# Fitting a minibinder to GltR

The target is GltR, an HTH-type transcriptional regulator from Sporomusaceae: MELRQLQIFYAAAQTLNFTKAGLKLGYAQSNITGQIRQLEDELQVKLFERMGRGIQLTHDGQKFLENVKHILDLCTKAKGEFLPQVVRGVLNIGAAETVCVYRLPQILTEYRKLYPQVEIRVQTESCEHFFELIKASTIDVALVLTDSVKAPEMTVRTLHDEQLTAVASPFHPLARQKKITPQALAGHCLITTLPGCGYRPLILAMFKEQAVKPGAVMELSSIGAIRQCTICGLGIAFLPKIAVTDDIDRNNLLELDWCGPAFKVRTQLIYHREKWLTPAMRAFIELAGANPYSPDSRDAV

The starting design is a 73-residue minibinder: MEEKLIKLFKEVAKELFGDLEFEVEAIAFREDKAILYAKDKDGNEIAFIYQYDDGLVFVHYKNRKYEKEVPKQ

Structure prediction before any mutation:
């Protein structure tokens, strides 16, 4: 098994077209096909199958792709140690939506000034998916918002303690009340995130532990939608303070006088504990761990 | 204090809505703002919010929000 064959396989898997893979690599289609067949013969499996006018990965092809990506990435990282120290390449970031909207932009503004040759790619996913994406090297680092990360394969760094606050419109009946206990939430509509959100389980656990039943649960996929429905008076929400500061300042929302449990959540940076860090990843991890509003964070020097 | 705030909110209501009559239902004091809850004679809810540091009054009425700059109290 040769690295050239793995590069050919990777290009073919990305293009799903042997002619396009050949054009990308500067090889004839017959060379691409021949190298793939040799690889399949060595592995004793089919990696591709015919699919109409094109090709698709088999189940075994998809399994092999995950390993090939790791191998080729490690080769690039090893070679990069001996090249000139211009930070470049692709940085794949996963971020929980709240972090992506309210924390990540400030970090990326500074990162782009310092490392303009890095292509930044960002995707939003549920927190539980990030562990699989990091293990598969589909993303390099993730930013999550939860109470804890239970993943022994990951390095976890806390970036911010986050305040989770209860909010409602000024006209919501609870907006007038003082010292609101969990029991006072009974019968009111809870507007919340979908399953997979890092802090949703804390909110729902409180309702269960206190034996309190909301009048309805409205689940929305977007923090923006949750904010707007809450502003319109459709219910109450528990949201990170950073997501609702402007709404509170403009008096579209009021913070409830909450006397229930404090929800201990944190913005956390995660990456694989044992994988080698590229210069782009190391630069991001160090920058995200510094105060993003301190341009002289050279205190590490 | 309450009388002064009620007077302020009546003046703001006059400037925004003219001769609007409303009945005060409650006053709430918070660390950063004061809130007056009222109803007009048709039963429509009104909320007046005085933001202490900004010298602004916000009014929520008939599904609209209004803002009015006022002398600081």
């Amino acid at each position: 098994m040769e690295l050239r064959q793995l590069q050919i396989f990777y290009a073919a898997a990305q293009t799903l077209n042997f002619t396009k893979a050949g054009l990308k690599l500067g090889y004839a289609q017959s060379n691409i096909t021949g190298q793939i067949r040799q690889l399949e013969d060595e592995l004793q499996v089919k990696l591709f199958e015919r699919m109409g006018r094109g090709i698709q990965l088999t189940h075994d092809g998809q399994k092999f792709l995950e390993n090939v990506k790791h191998i080729l990435d490690l080769c690039t990282k090893a070679k990069g140690e001996f090249l000139p120290q211009v930070v470049r390449g692709v940085l794949n970031i996963g971020a929980a939506e709240t972090v992506c909207v309210y924390r990540l932009p400030q970090i990326l503004t500074e990162y782009r000034k310092l490392y303009p040759q890095v292509e930044i790619r960002v995707q939003t996913e549920s927190c539980e998916h990030f562990f699989e994406l990091i293990k598969a090297s589909t993303i390099d680092v993730a930013l999550v918002l939860t109470d804890s990360v239970k993943a022994p394969e990951m390095t976890v760094r806390t970036l911010h303690d986050e305040q989770l606050t209860a909010v409602a419109s000024p006209f919501h009946p609870l907006a007038r009340q003082k010292k609101i206990t969990p029991q006072a939430l009974a019968g009111h509509c809870l507007i919340t995130t979908l399953p997979g959100c890092g802090y949703r389980p804390l909110i729902l656990a409180m309702f269960k532990e206190q034996a309190v039943k909301p009048g309805a649960v409205m689940e929305l996929s977007s923090i923006g939608a949750i904010r707007q429905c809450t502003i319109c008076g459709l219910g109450i929400a528990f949201l990170p303070k950073i997501a609702v500061t402007d709404d509170i300042d403009r008096n579209n929302l009021l913070e409830l006088d909450w006397c229930g449990p404090a929800f201990k959540v944190r913005t956390q940076l995660i990456y694989h504990r044992e994988k080698w860090l590229t210069p782009a990843m190391r630069a991001f991890i160090e920058l995200a761990g510094a105060n993003p509003y301190s341009p002289d964070s050279r205190d590490a020097v | 204090m309450e009388e002064k705030l009620i007077k302020l909110f009546k003046e703001v209501a006059k400037e925004l809505f003219g001769d609007l009559e409303f009945e005060v239902e409650a006053i709430a004091f918070r660390e950063d703002k004061a809130i007056l809850y009222a109803k007009d004679k048709d039963g429509n809810e009104i909320a007046f919010i005085y933001q202490y540091d900004d010298g602004l009054v916000f009014v929520h009425y008939k599904n609209r929000k209004y803002e009015k700059e006022v002398p600081k109290q």

The site on the target combines loop residues Pro170, Phe171, Asn251, Asn252, Leu254 and Glu255 with helical residues Ala175, Arg176, Ile248, Asp249 and Arg250. The binder meets it with five strands and a loop. Residues numbered below 74 are the binder's unless marked otherwise.

Every structure here is computed, and every verdict on binding comes from a predicted interface, with nothing measured. Each step edits the reference, meaning the best design so far.

## The middle of the sheet

Step 1 is I49M, on strand 3, where Ile49 rests against Pro170 and Asn251. The edit is predicted to strongly disfavor binding. No reliable pose emerges, perhaps because flexible methionine fills this spot less well than branched isoleucine.

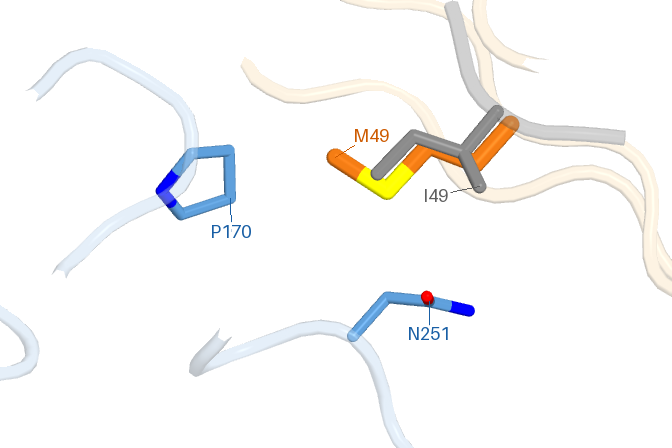
I49M near Pro170 and Asn251, with the old side chain gray, the new one orange and target residues blue. The close-ups each come from a single predicted structure, whose polar contacts are dashed; only those that persist from model to model count as bonds in the text.

Step 2, F58K, replaces a strand 4 ring lying against Arg250 and Asn251. The modelled complex seems far more loosely bound, with no convincing placement. Lysine gives up the flat surface and may bring unwelcome positive charge toward Arg250.

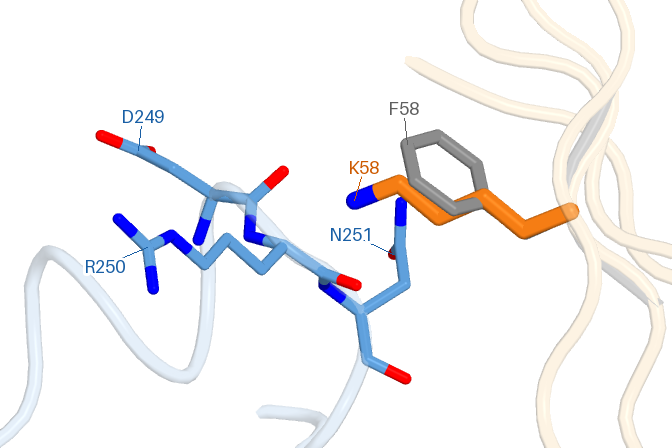
F58K overlaid on the earlier pose, with Asp249, Arg250 and Asn251.

Step 3, I35F, changes the strand 2 residue that touches Leu254. The binder is predicted to rank far below the reference. Its docking becomes uncertain, and a rigid ring may simply not fit here.

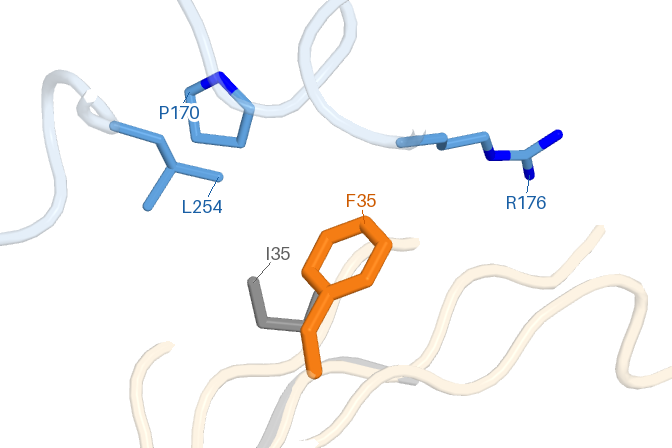
I35F overlaid on the earlier pose, with Pro170, Arg176 and Leu254.

Step 4 is A47V, on strand 3, where Ala47 contacts Phe171. After the edit, the binder is expected to bind tighter. Val47 reaches both Pro170 and Phe171, and its extra nonpolar surface probably outweighs two losses: Tyr37's hydrogen bond to the Pro170 backbone and Glu45's contact with Phe171. A47V joins the reference.

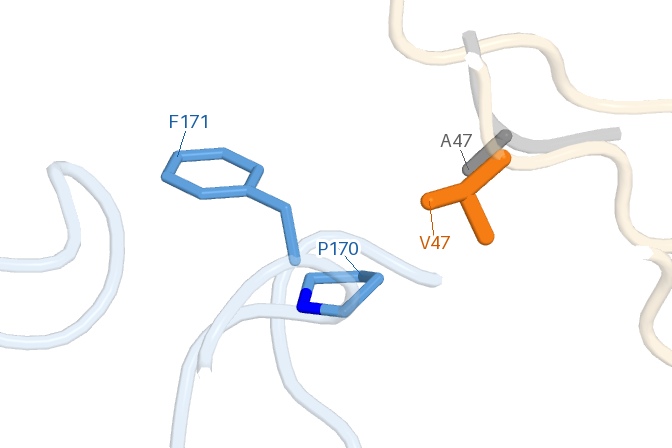
A47V beside Pro170 and Phe171.

## Around Asn251 and Pro170

Step 5, F58Q, puts an amide in place of the ring against Arg250 and Asn251. The predicted consequence for complex formation is a large loss. Gln58 touches Asn251 and hydrogen bonds to it and to the Arg250 backbone. Polar groups must shed water to pair up, so these bonds may be poor payment for the ring's packing.

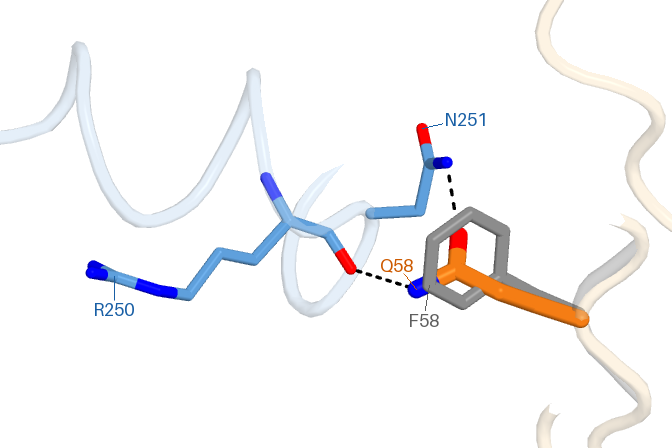
F58Q with Arg250 and Asn251, the old binder overlaid on the new pose.

Step 6, F58I, swaps the same ring for a branched hydrocarbon. This disfavors binding in the prediction. Ile58 keeps the Asn251 contact but loses Arg250, suggesting that hydrophobicity needs the ring's reach as well.

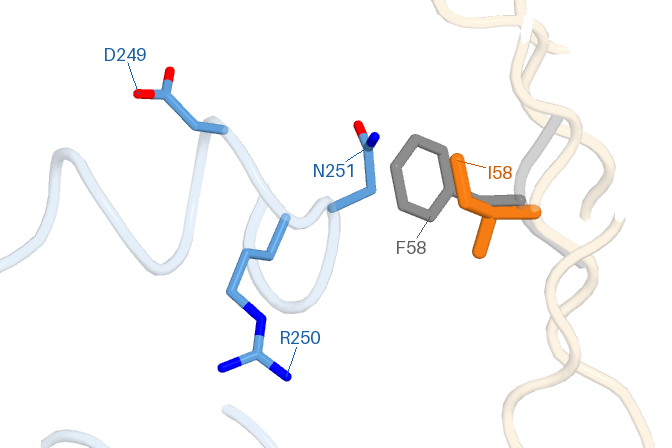
F58I near Asp249, Arg250 and Asn251.

Step 7, V47W, enlarges the residue that sits on Pro170 and Phe171. The predicted complex seems much looser. No dependable pose is found, likely because tryptophan overfills a space that accommodates valine.

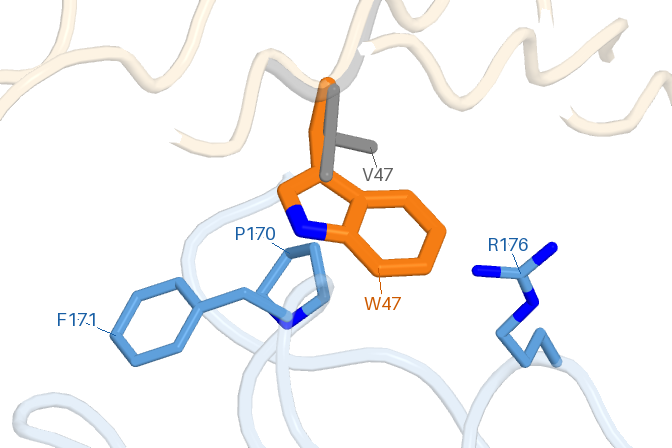
V47W overlaid on the earlier pose, with Pro170, Phe171 and Arg176.

Step 8 is Q51K, on strand 3, where Gln51 hydrogen bonds to Asn251. The computed ranking puts this binder below the reference. Lys51 bonds to the Asp249 backbone instead, and Phe58 loses touch with Arg250. The original amide pairing seems to seat this region better.

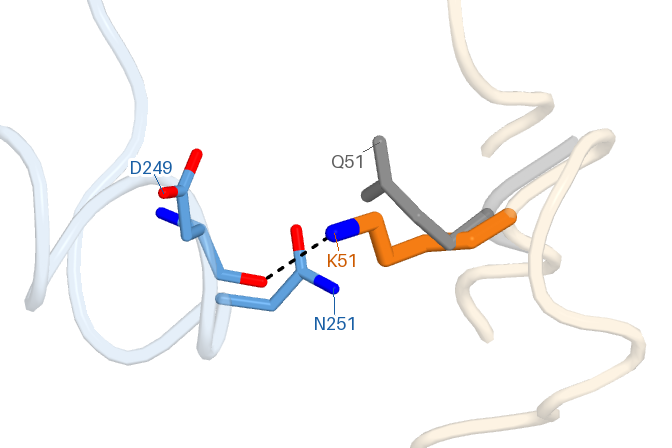
Q51K near Asp249 and Asn251.

Step 9, H60A, trims a strand 4 histidine that leans on Pro170 and hydrogen bonds to the Asn251 backbone. The binder is expected to bind far more loosely, and has no trustworthy pose. Alanine can supply neither the ring nor the bond, so histidine's link between the two target loops probably matters.

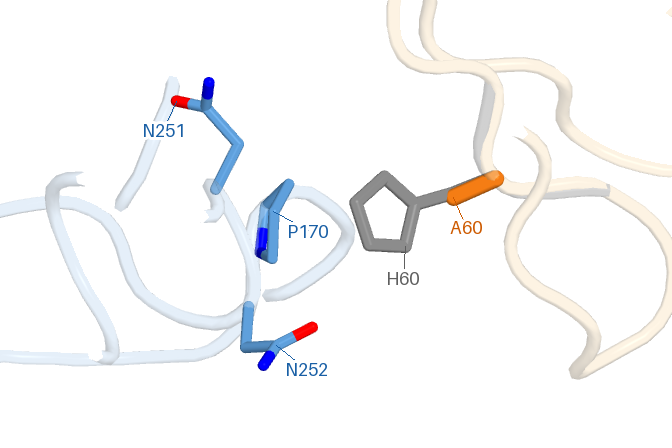
H60A overlaid on the earlier pose, with Pro170, Asn251 and Asn252.

## Across strands 2 to 4

Step 10 is K33L, on strand 2, where Lys33 donates a hydrogen bond to Asn251. The predicted effect on complex formation is a large loss. The binder finds no clear position, plausibly because leucine offers that polar partner nothing to bond with.

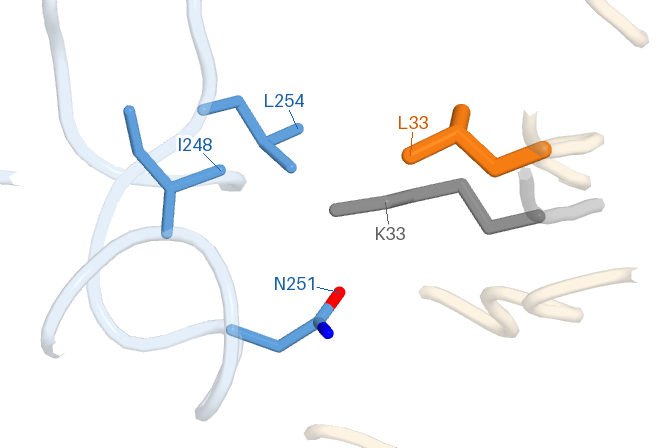
K33L near Ile248, Asn251 and Leu254.

Step 11, I35H, sets a polar ring where isoleucine meets Leu254. This is predicted to weigh heavily against binding, and the pose is again uncertain. Together with I35F, it suggests that Leu254 prefers an aliphatic neighbor to a ring.

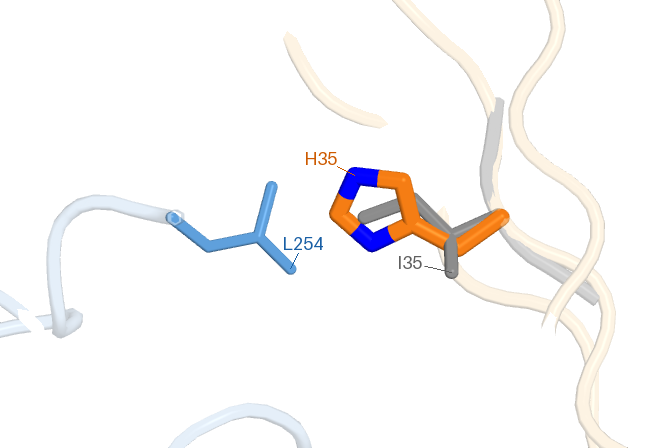
I35H overlaid on the earlier pose, with Leu254.

Step 12, V47T, exchanges a methyl for a hydroxyl against Pro170 and Phe171. The modelled complex seems more loosely bound. Thr47 only grazes the pair. Since threonine and valine are similar in shape, nonpolar character appears to count alongside size.

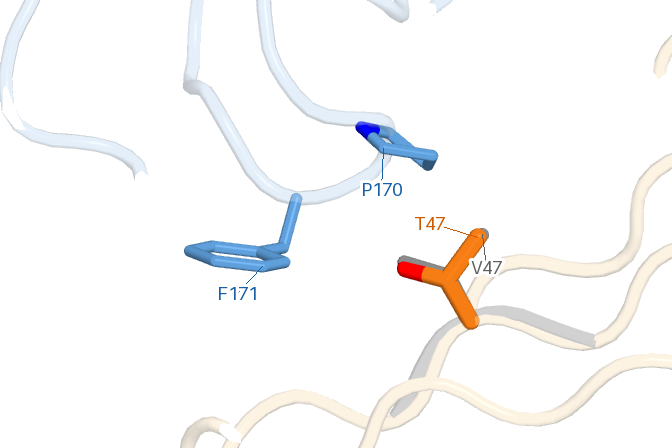
V47T with Pro170 and Phe171, the old binder overlaid on the new pose.

Step 13, F58N, tries a shorter amide at the ring's place on Arg250 and Asn251. The binder is predicted to rank below the reference. Asn58 touches and hydrogen bonds to Asn251 but misses Arg250. Elsewhere, Asp32 comes near the like-charged Asp249, and Tyr52 meets the target's Arg53. Losing the ring is again the likely cost, though the contacts do not explain why glutamine fares worse.

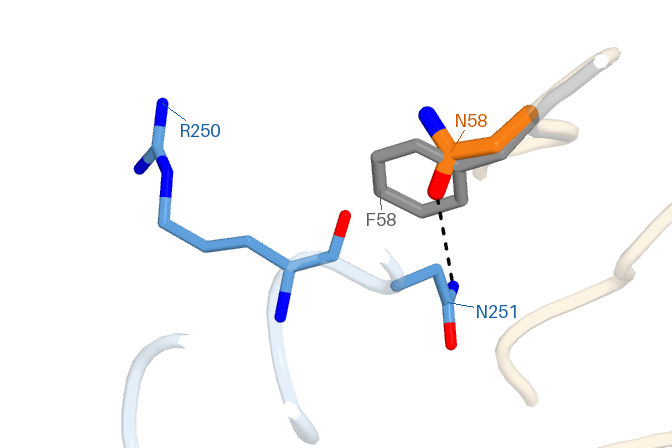
F58N with Arg250 and Asn251, the old binder overlaid on the new pose.

Step 14, K33R, keeps the positive charge on the residue bonded to Asn251. The binder is expected to bind more loosely. Arg33 retains that bond and adds one to the Ile248 backbone, so the contacts leave the drop unexplained.

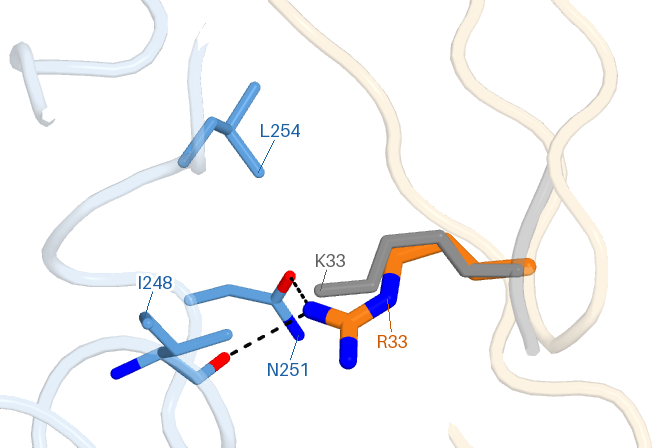
K33R near Ile248, Asn251 and Leu254.

## Beside Arg176

Step 15 is A26Q, on strand 1, where Ala26 only brushes Arg176. The predicted consequence for complex formation is a gain. Gln26 hydrogen bonds to both the backbone and side chain of Arg176, probably helping because it adds bonds with little packing to sacrifice. A26Q is carried forward.

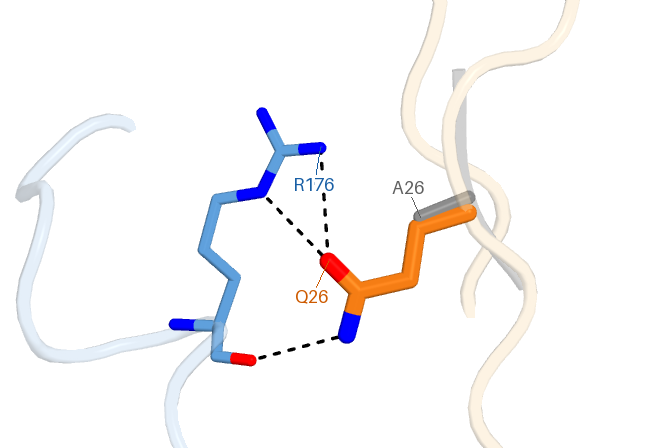
A26Q beside Arg176.

Step 16 is Y37W, on strand 2. In the reference, Tyr37 lies against Arg176 and hydrogen bonds to the Ala175 backbone. The edit is predicted to favor binding. Trp37 bonds to the Pro170 backbone and covers both Ala175 and Arg176. Gln26 now also presses against Arg176, while Ile49 loses contact with Pro170. The broader ring likely suits this surface better, and Y37W is kept.

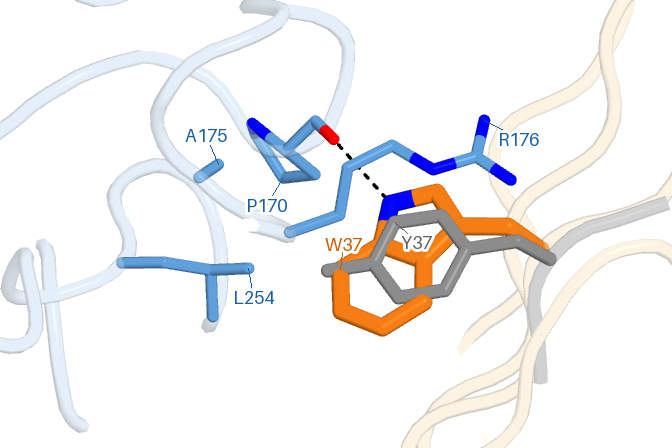
Y37W among Pro170, Ala175, Arg176 and Leu254.

## What GltR wants from a binder

The best design combines A26Q, Y37W and A47V. It is predicted to bind far better than the start, with a confidently modelled interface.

Its sequence is: MEEKLIKLFKEVAKELFGDLEFEVEQIAFREDKAILWAKDKDGNEIVFIYQYDDGLVFVHYKNRKYEKEVPKQ

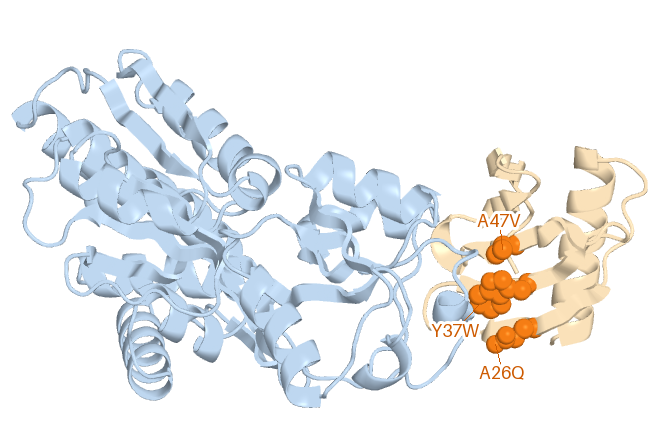
The final complex, with the target pale blue, the binder pale orange and side chains that differ from the start as orange spheres.

The predictions favor closely fitted nonpolar side chains in the middle: valine at 47 against Pro170 and Phe171, isoleucine at 35 against Leu254, and isoleucine at 49 against Asn251. Around them, they favor phenylalanine at 58 across Arg250 and Asn251, histidine at 60 between the loops, and Lys33 and Gln51 as hydrogen bond partners for Asn251. At Arg176, they favor glutamine at 26 and tryptophan at 37.

Glu25's salt bridge to Arg176, Arg30's bonds to the Ala175 and Glu255 backbones, Glu45's contact with Phe171, and Lys65's bonds to the Arg250 backbone and Asn252 complete the interface, though no step tests them.

The predictions argue against rings at 35, great bulk or polarity at 47, methionine at 49, lysine at 51, alanine at 60, and leucine or even arginine at 33. At 58, they favor keeping the aromatic surface over trading it for new hydrogen bonds.